A leucine near the start of a helix formed the centre of this site on ClpS, the ATP-dependent Clp protease adaptor from Bacteroidota. Beside it lay a short loop and a helix lined with acidic residues.

Target sequence: MDSNYTSRPQKISSEDTDNQRQASLVLHNDDTNTFDYVMETLVEVCNHSLTQAEQCATITHYKGKCEVRSGPYYEMKELRYQLISRGLKASVDH

Starting minibinder, 84 residues: SGFGRAIEALRRVLAGAAREDPSPEARRVREKLLAYFEEHGPGVDLSDEREAQALVEAFVRRERLPSEQRFYVYRLFLAFMRAL

The two are predicted to dock like this:
Amino acid sequence: MDSNYTSRPQKISSEDTDNQRQASLVLHNDDTNTFDYVMETLVEVCNHSLTQAEQCATITHYKGKCEVRSGPYYEMKELRYQLISRGLKASVDH
Amino acid sequence: SGFGRAIEALRRVLAGAAREDPSPEARRVREKLLAYFEEHGPGVDLSDEREAQALVEAFVRRERLPSEQRFYVYRLFLAFMRAL
């Protein structure tokens, strides 16, 4: 909304579109971390169930990458930081 | 459904796992896991993965399992969820 006309007089519920922009957190395959470590890290950082973590670690291994979370852009950036700090390779796509 | 059915599913999983790894160390872990579910599982919805996983994580912490045993328990848990 570039016009002040609609944001002022109608008292539109102010949803910051940038804060609501959806993004994907993508885990990338690497050859330094074990399958079990990757799975456990996904549980801890991405709040995966063990089943989901197993599936994502498997996909990452065989397909090279896997979307492990989606949501607001700033949340995905924070989770990426946490994954990287734990030695995993991750990016945020939108 | 219910506690008794979940425990029977766990027993089936553990019996299969015993054939794959009969070592005394793995047997001790399986026995402790079963005992933990029997003692602390009443009142937990063991068919709900999140609730059952919370129970397994509590077991892992209480026993202070080293990484290899912790991952073994997680694999048993995944088999348990499939057996339900």

That leucine, target L50, met the binder's third and fourth helices. Helix 3 ran along the target loop from N47 to S49, while helix 4 faced target D36 and E40. Every structure and outcome described here came from computation, and none was measured in an experiment.

The first variant carried Y74V, replacing a helix 4 tyrosine that rested against target L50. Predicted binding was greatly reduced, and the binder could not be placed reliably. A short, branched valine probably could not cover the leucine as the ring had.

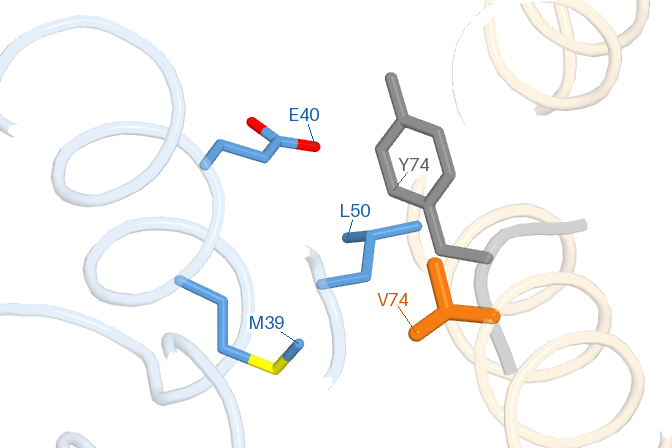
Binder edit Y74V near target M39, E40 and L50, with the old side chain in gray, the new one in orange and target residues in blue. Here and below, any dashes link polar atoms that lie close in one sampled model; only those that persist from model to model count as bonds in the text.

E57D shortened a helix 3 glutamate that only grazed target V43. Predicted affinity fell sharply, and no dependable bound structure emerged. So light a contact hardly explained the loss, although aspartate's weaker preference for helices may have contributed.

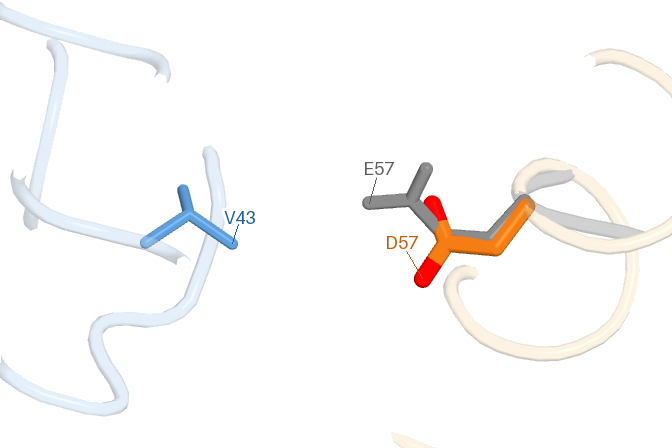
E57D, laid onto the earlier design's pose, beside target V43.

R50K changed a helix 3 arginine that hydrogen-bonded to the backbone of target N47 and lay against S49. The variant was predicted to bind worse than the starting design. Lysine kept both contacts, so the cause was unclear; arginine's broad, flat tip may have fitted the loop better.

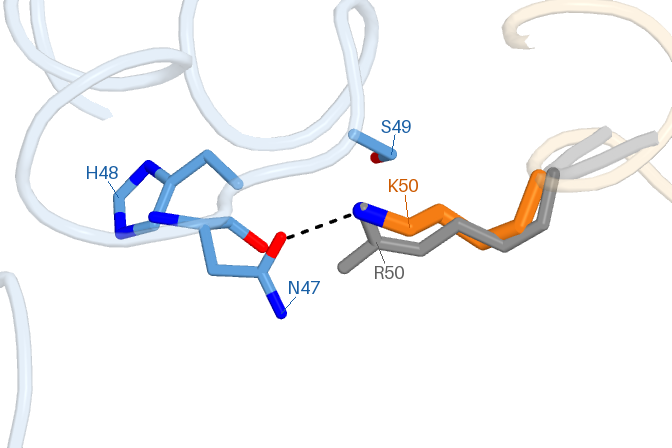
R50K beside target N47, H48 and S49.

R50I/F77A replaced the same arginine along with a helix 4 phenylalanine that touched target L50. This pair underperformed badly in silico, leaving the binding mode uncertain. Isoleucine cannot donate a side-chain hydrogen bond and alanine offers little packing surface, so either edit could have been responsible.

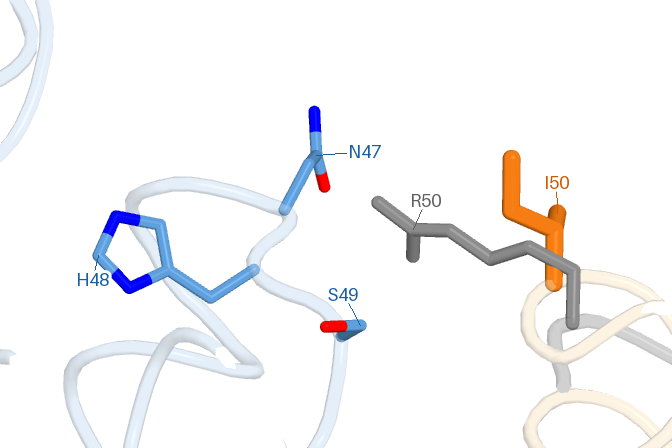
R50I with target N47, H48 and S49.

F71Q exchanged a helix 4 phenylalanine that pressed against target D36 and E40. Predicted binding improved, making this the best design so far. Glutamine still touched both acids and added a hydrogen bond to E40, while binder L78 lost contact with target T51. A polar amide probably suited these carboxylates better than a hydrophobic ring did.

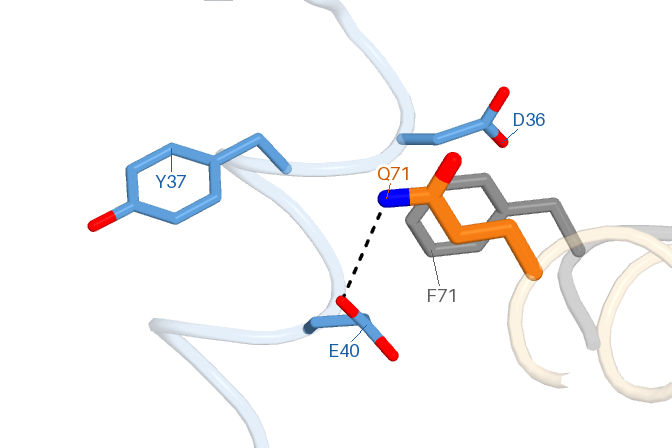
F71Q among target D36, Y37 and E40.

With F71Q carried forward, D45N/R70K altered a loop aspartate with no stable target contact and a helix 4 arginine that formed a salt bridge with target E40. Predicted binding was essentially unchanged, and the pair was not kept. K70 retained the bridge and packed against E40. Binder Q53 gained a hydrogen bond to the backbone of target H48, as did binder S67 to target E40, but binder E49 stopped packing against target S49. These shifts may have offset each other.

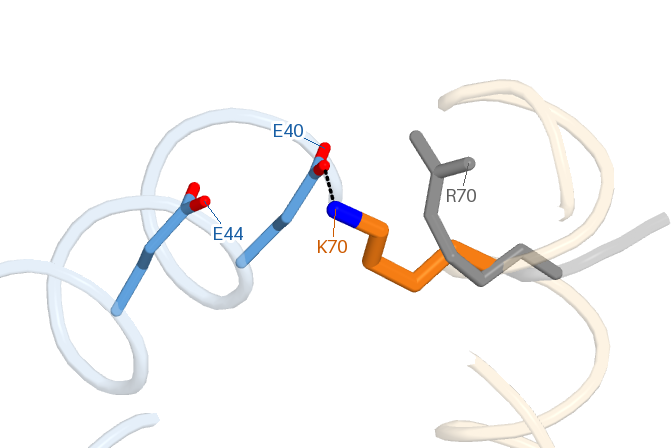
R70K with target E40 and E44.

E49L/R75Y replaced a helix 3 glutamate hydrogen-bonded to target T51 and a helix 4 arginine paired with target D36. Together, the edits were expected to reduce affinity severely. No convincing complex formed, plausibly because leucine could not accept the hydrogen bonds and tyrosine lacked the positive charge, though their effects were not separated.

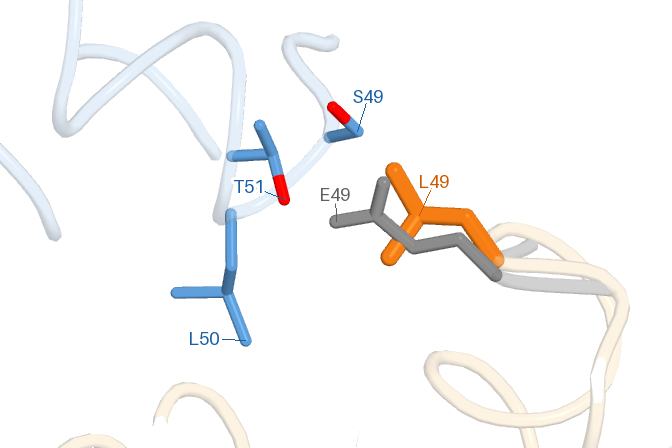
E49L, laid onto the earlier design's pose, near target S49, L50 and T51.

V56L/R70K enlarged a helix 3 valine that had no lasting target contact and again swapped the arginine bridging to target E40. Predicted affinity increased, and both edits joined F71Q in the best design so far. L56 just reached target L50, while K70 packed against E40 and bridged to both E40 and E44. The extra hydrogen bonds from binder Q53 and S67 reappeared, and binder E49 gained one to the backbone of target L50. Because R70K had brought no gain alongside D45N, the leucine may have helped seat the interface, but neither edit was tested alone.

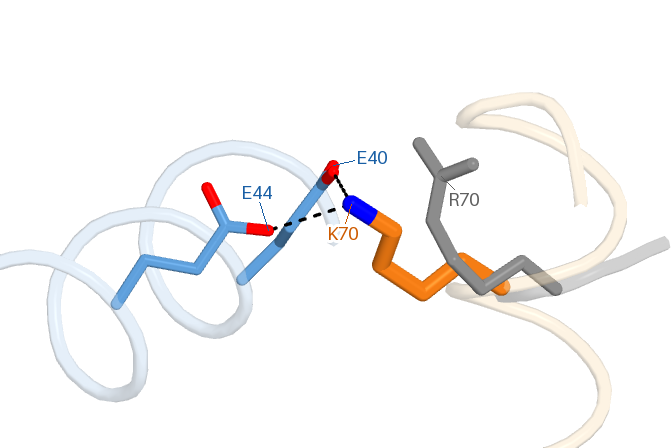
R70K beside target E40 and E44.

Q71L/L78N changed the glutamine bonded to target E40 and a helix 4 leucine nestled against target M39, L50 and E54. The variant was predicted to bind far worse, and its position on the target was unresolved. Both edits seemed chemically mismatched, putting a hydrophobic group beside acids and a polar one against a largely hydrophobic patch.

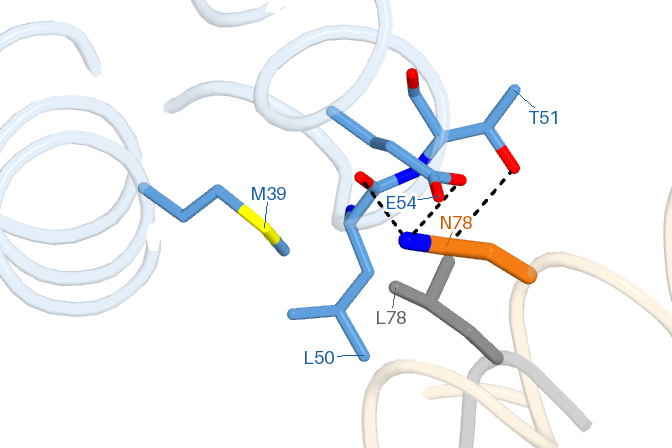
L78N with target M39, L50, T51 and E54.

Q69E added a negative charge at a helix 4 position with no persistent target contact. Predicted affinity decreased steeply. The glutamate made no such contact either, leaving the result unexplained, although longer-range repulsion from the acidic target surface was one possibility.

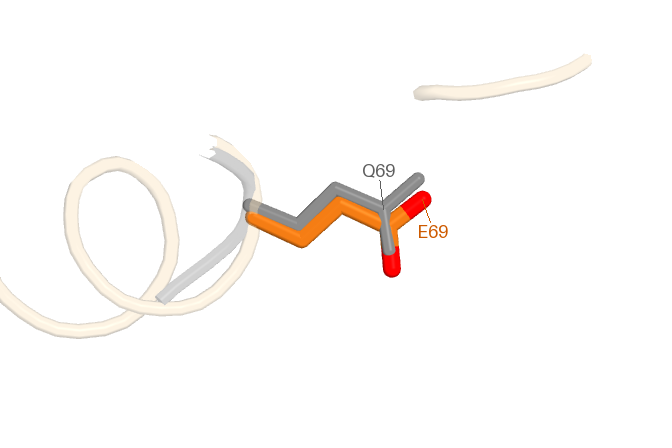
Q69E, with no target residue close enough to draw.

F3H/D45N changed residues in helix 1 and a binder loop, neither of which engaged the target. The variant performed about as well in silico as the best design so far and was not adopted. The new side chains also stayed out of the interface, consistent with their small combined effect.

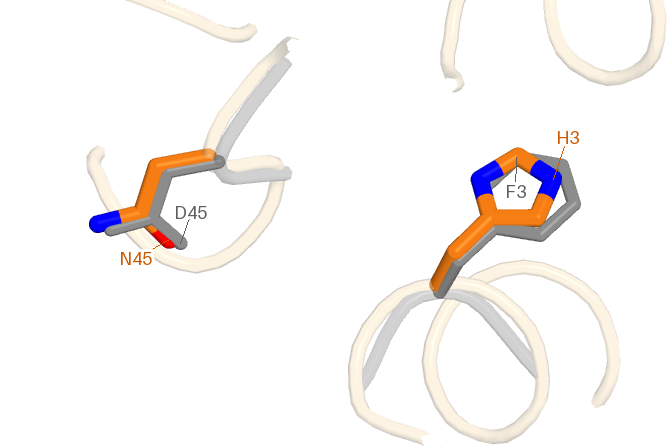
F3H and D45N, with no target residue in drawing range.

S67G/R75K edited the helix 4 serine bonded to target E40 and the arginine paired with target D36. Predicted binding was strongly reduced, with no trustworthy placement of the binder. Glycine removed the hydroxyl and may have loosened the helix, while lysine, despite its charge, may not have matched arginine's reach.

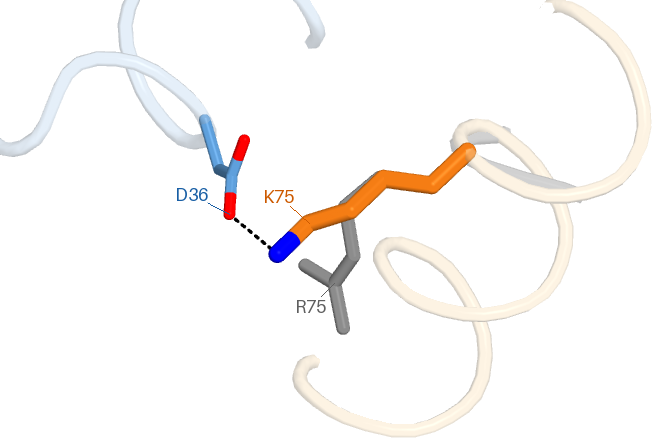
R75K beside target D36.

S67H/Q71R put larger side chains at positions that both hydrogen-bonded to target E40. The variant underperformed by a wide margin in silico. Yet H67 still bonded to E40, and R71 formed a salt bridge with it while touching D36. The contacts did not account for the loss; crowding near binder K70 was conceivable.

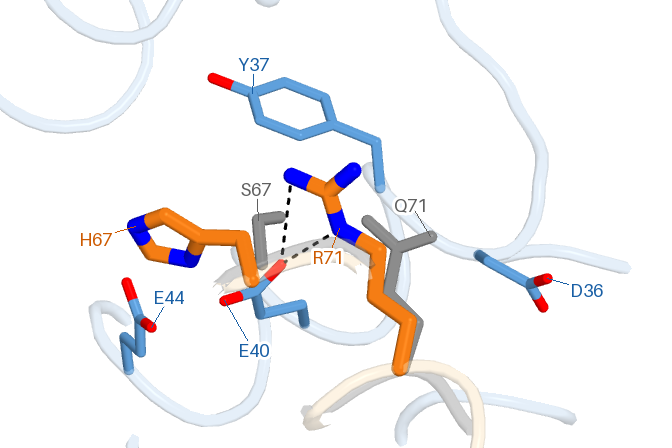
S67H and Q71R with target D36, Y37, E40 and E44.

P66V replaced a loop proline just before helix 4 that had no regular contact with the target. The edit was expected to reduce affinity greatly. Valine likewise stayed off the target, and binder R75 gained packing against target D36. The proline's rigidity may have helped position the helix, an effect that contacts alone would miss.

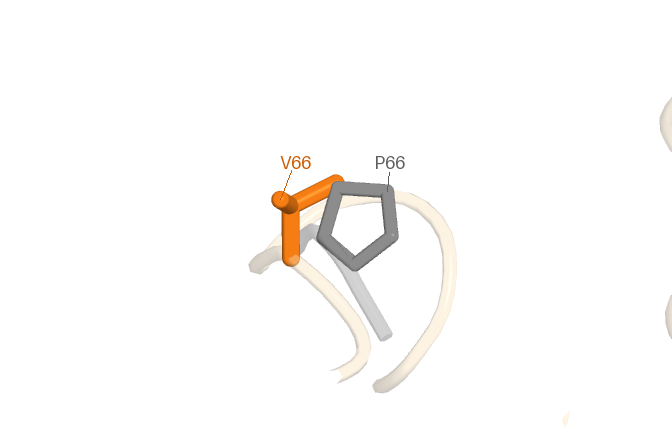
P66V, with no target residue near enough to show.

L56F placed an aromatic ring where the helix 3 leucine brushed target L50. Predicted affinity dropped markedly, and no reliable binding mode remained. Since both valine and leucine had been accommodated here, phenylalanine was probably too bulky or rigid for the space.

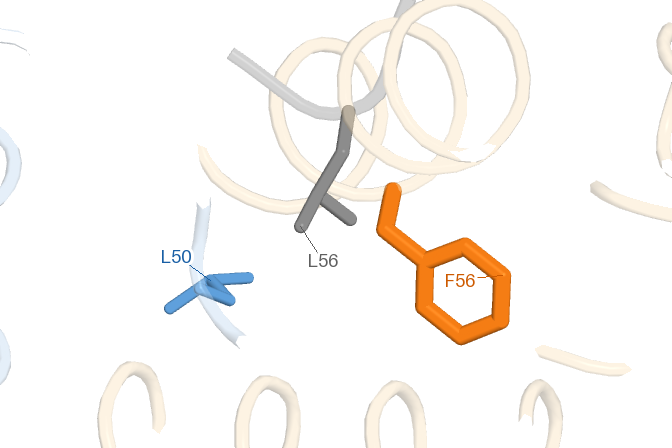
L56F next to target L50.

E49N/Y74N replaced the glutamate bonded to target L50 and T51 and the tyrosine that by then lay against target E40 and L50. The variant was predicted to bind much worse and could not be positioned with confidence. Asparagine may have been too short for the bonds at position 49 and, like valine earlier, too small to stand in for the ring at 74.

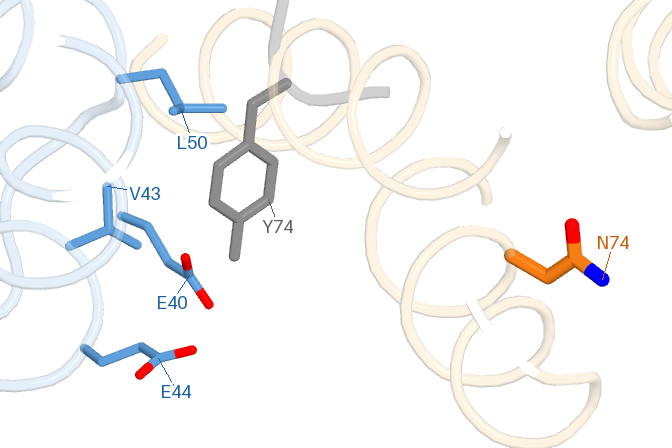
Y74N, laid onto the earlier design's pose, with target E40, V43, E44 and L50.

M81R introduced a charge in place of a helix 4 methionine that made no sustained target contact. Predicted binding was heavily reduced. Arginine found no stable target partner, and the added packing of binder R75 against target D36 offered no explanation. The methionine may have supported the binder's own fold.

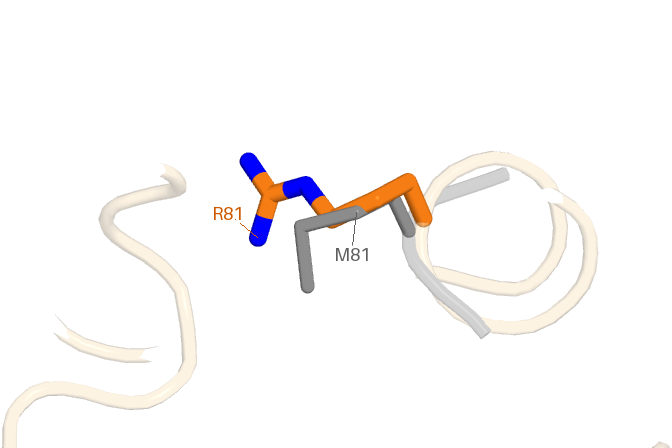
M81R, with no target residue close enough to appear.

The best design overall was V56L/R70K/F71Q, which had a confidently modelled interface and was predicted to bind far better than the start.

Final sequence: SGFGRAIEALRRVLAGAAREDPSPEARRVREKLLAYFEEHGPGVDLSDEREAQALLEAFVRRERLPSEQKQYVYRLFLAFMRAL

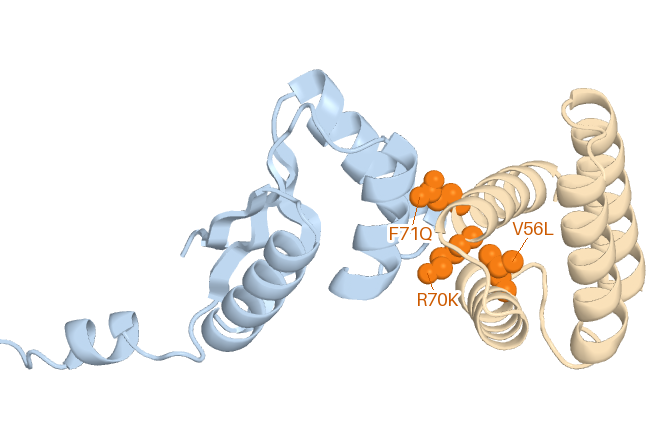
The final complex, with the target in pale blue, the binder in pale orange and the V56L, R70K and F71Q side chains as orange spheres.

Taken together, the predictions favored hydrophobic cover for target L50, flanked by polar partners. Binder Y74, F77 and L78 supplied that cover with aromatic rings and a leucine, and a medium-sized L56 sat at its edge. On helix 3, the long polar side chains of E49, R50 and Q53 hydrogen-bonded to the target backbone between N47 and T51. Along the target's acidic helix, the preferred arrangement had binder R75 facing D36, K70 bridging E40 and E44, and neutral S67 and Q71 bonding to E40. Several of these preferences rested on modelled contacts or paired edits rather than individual tests.

The predictions argued against small or polar replacements in the hydrophobic cover, a phenylalanine at binder position 56 or 71, and enlarging positions 67 and 71 together, even for an extra salt bridge. They also favored keeping binder R50 and E57 over their shorter relatives, and retaining P66, Q69 and M81 although these made no steady contact with the target.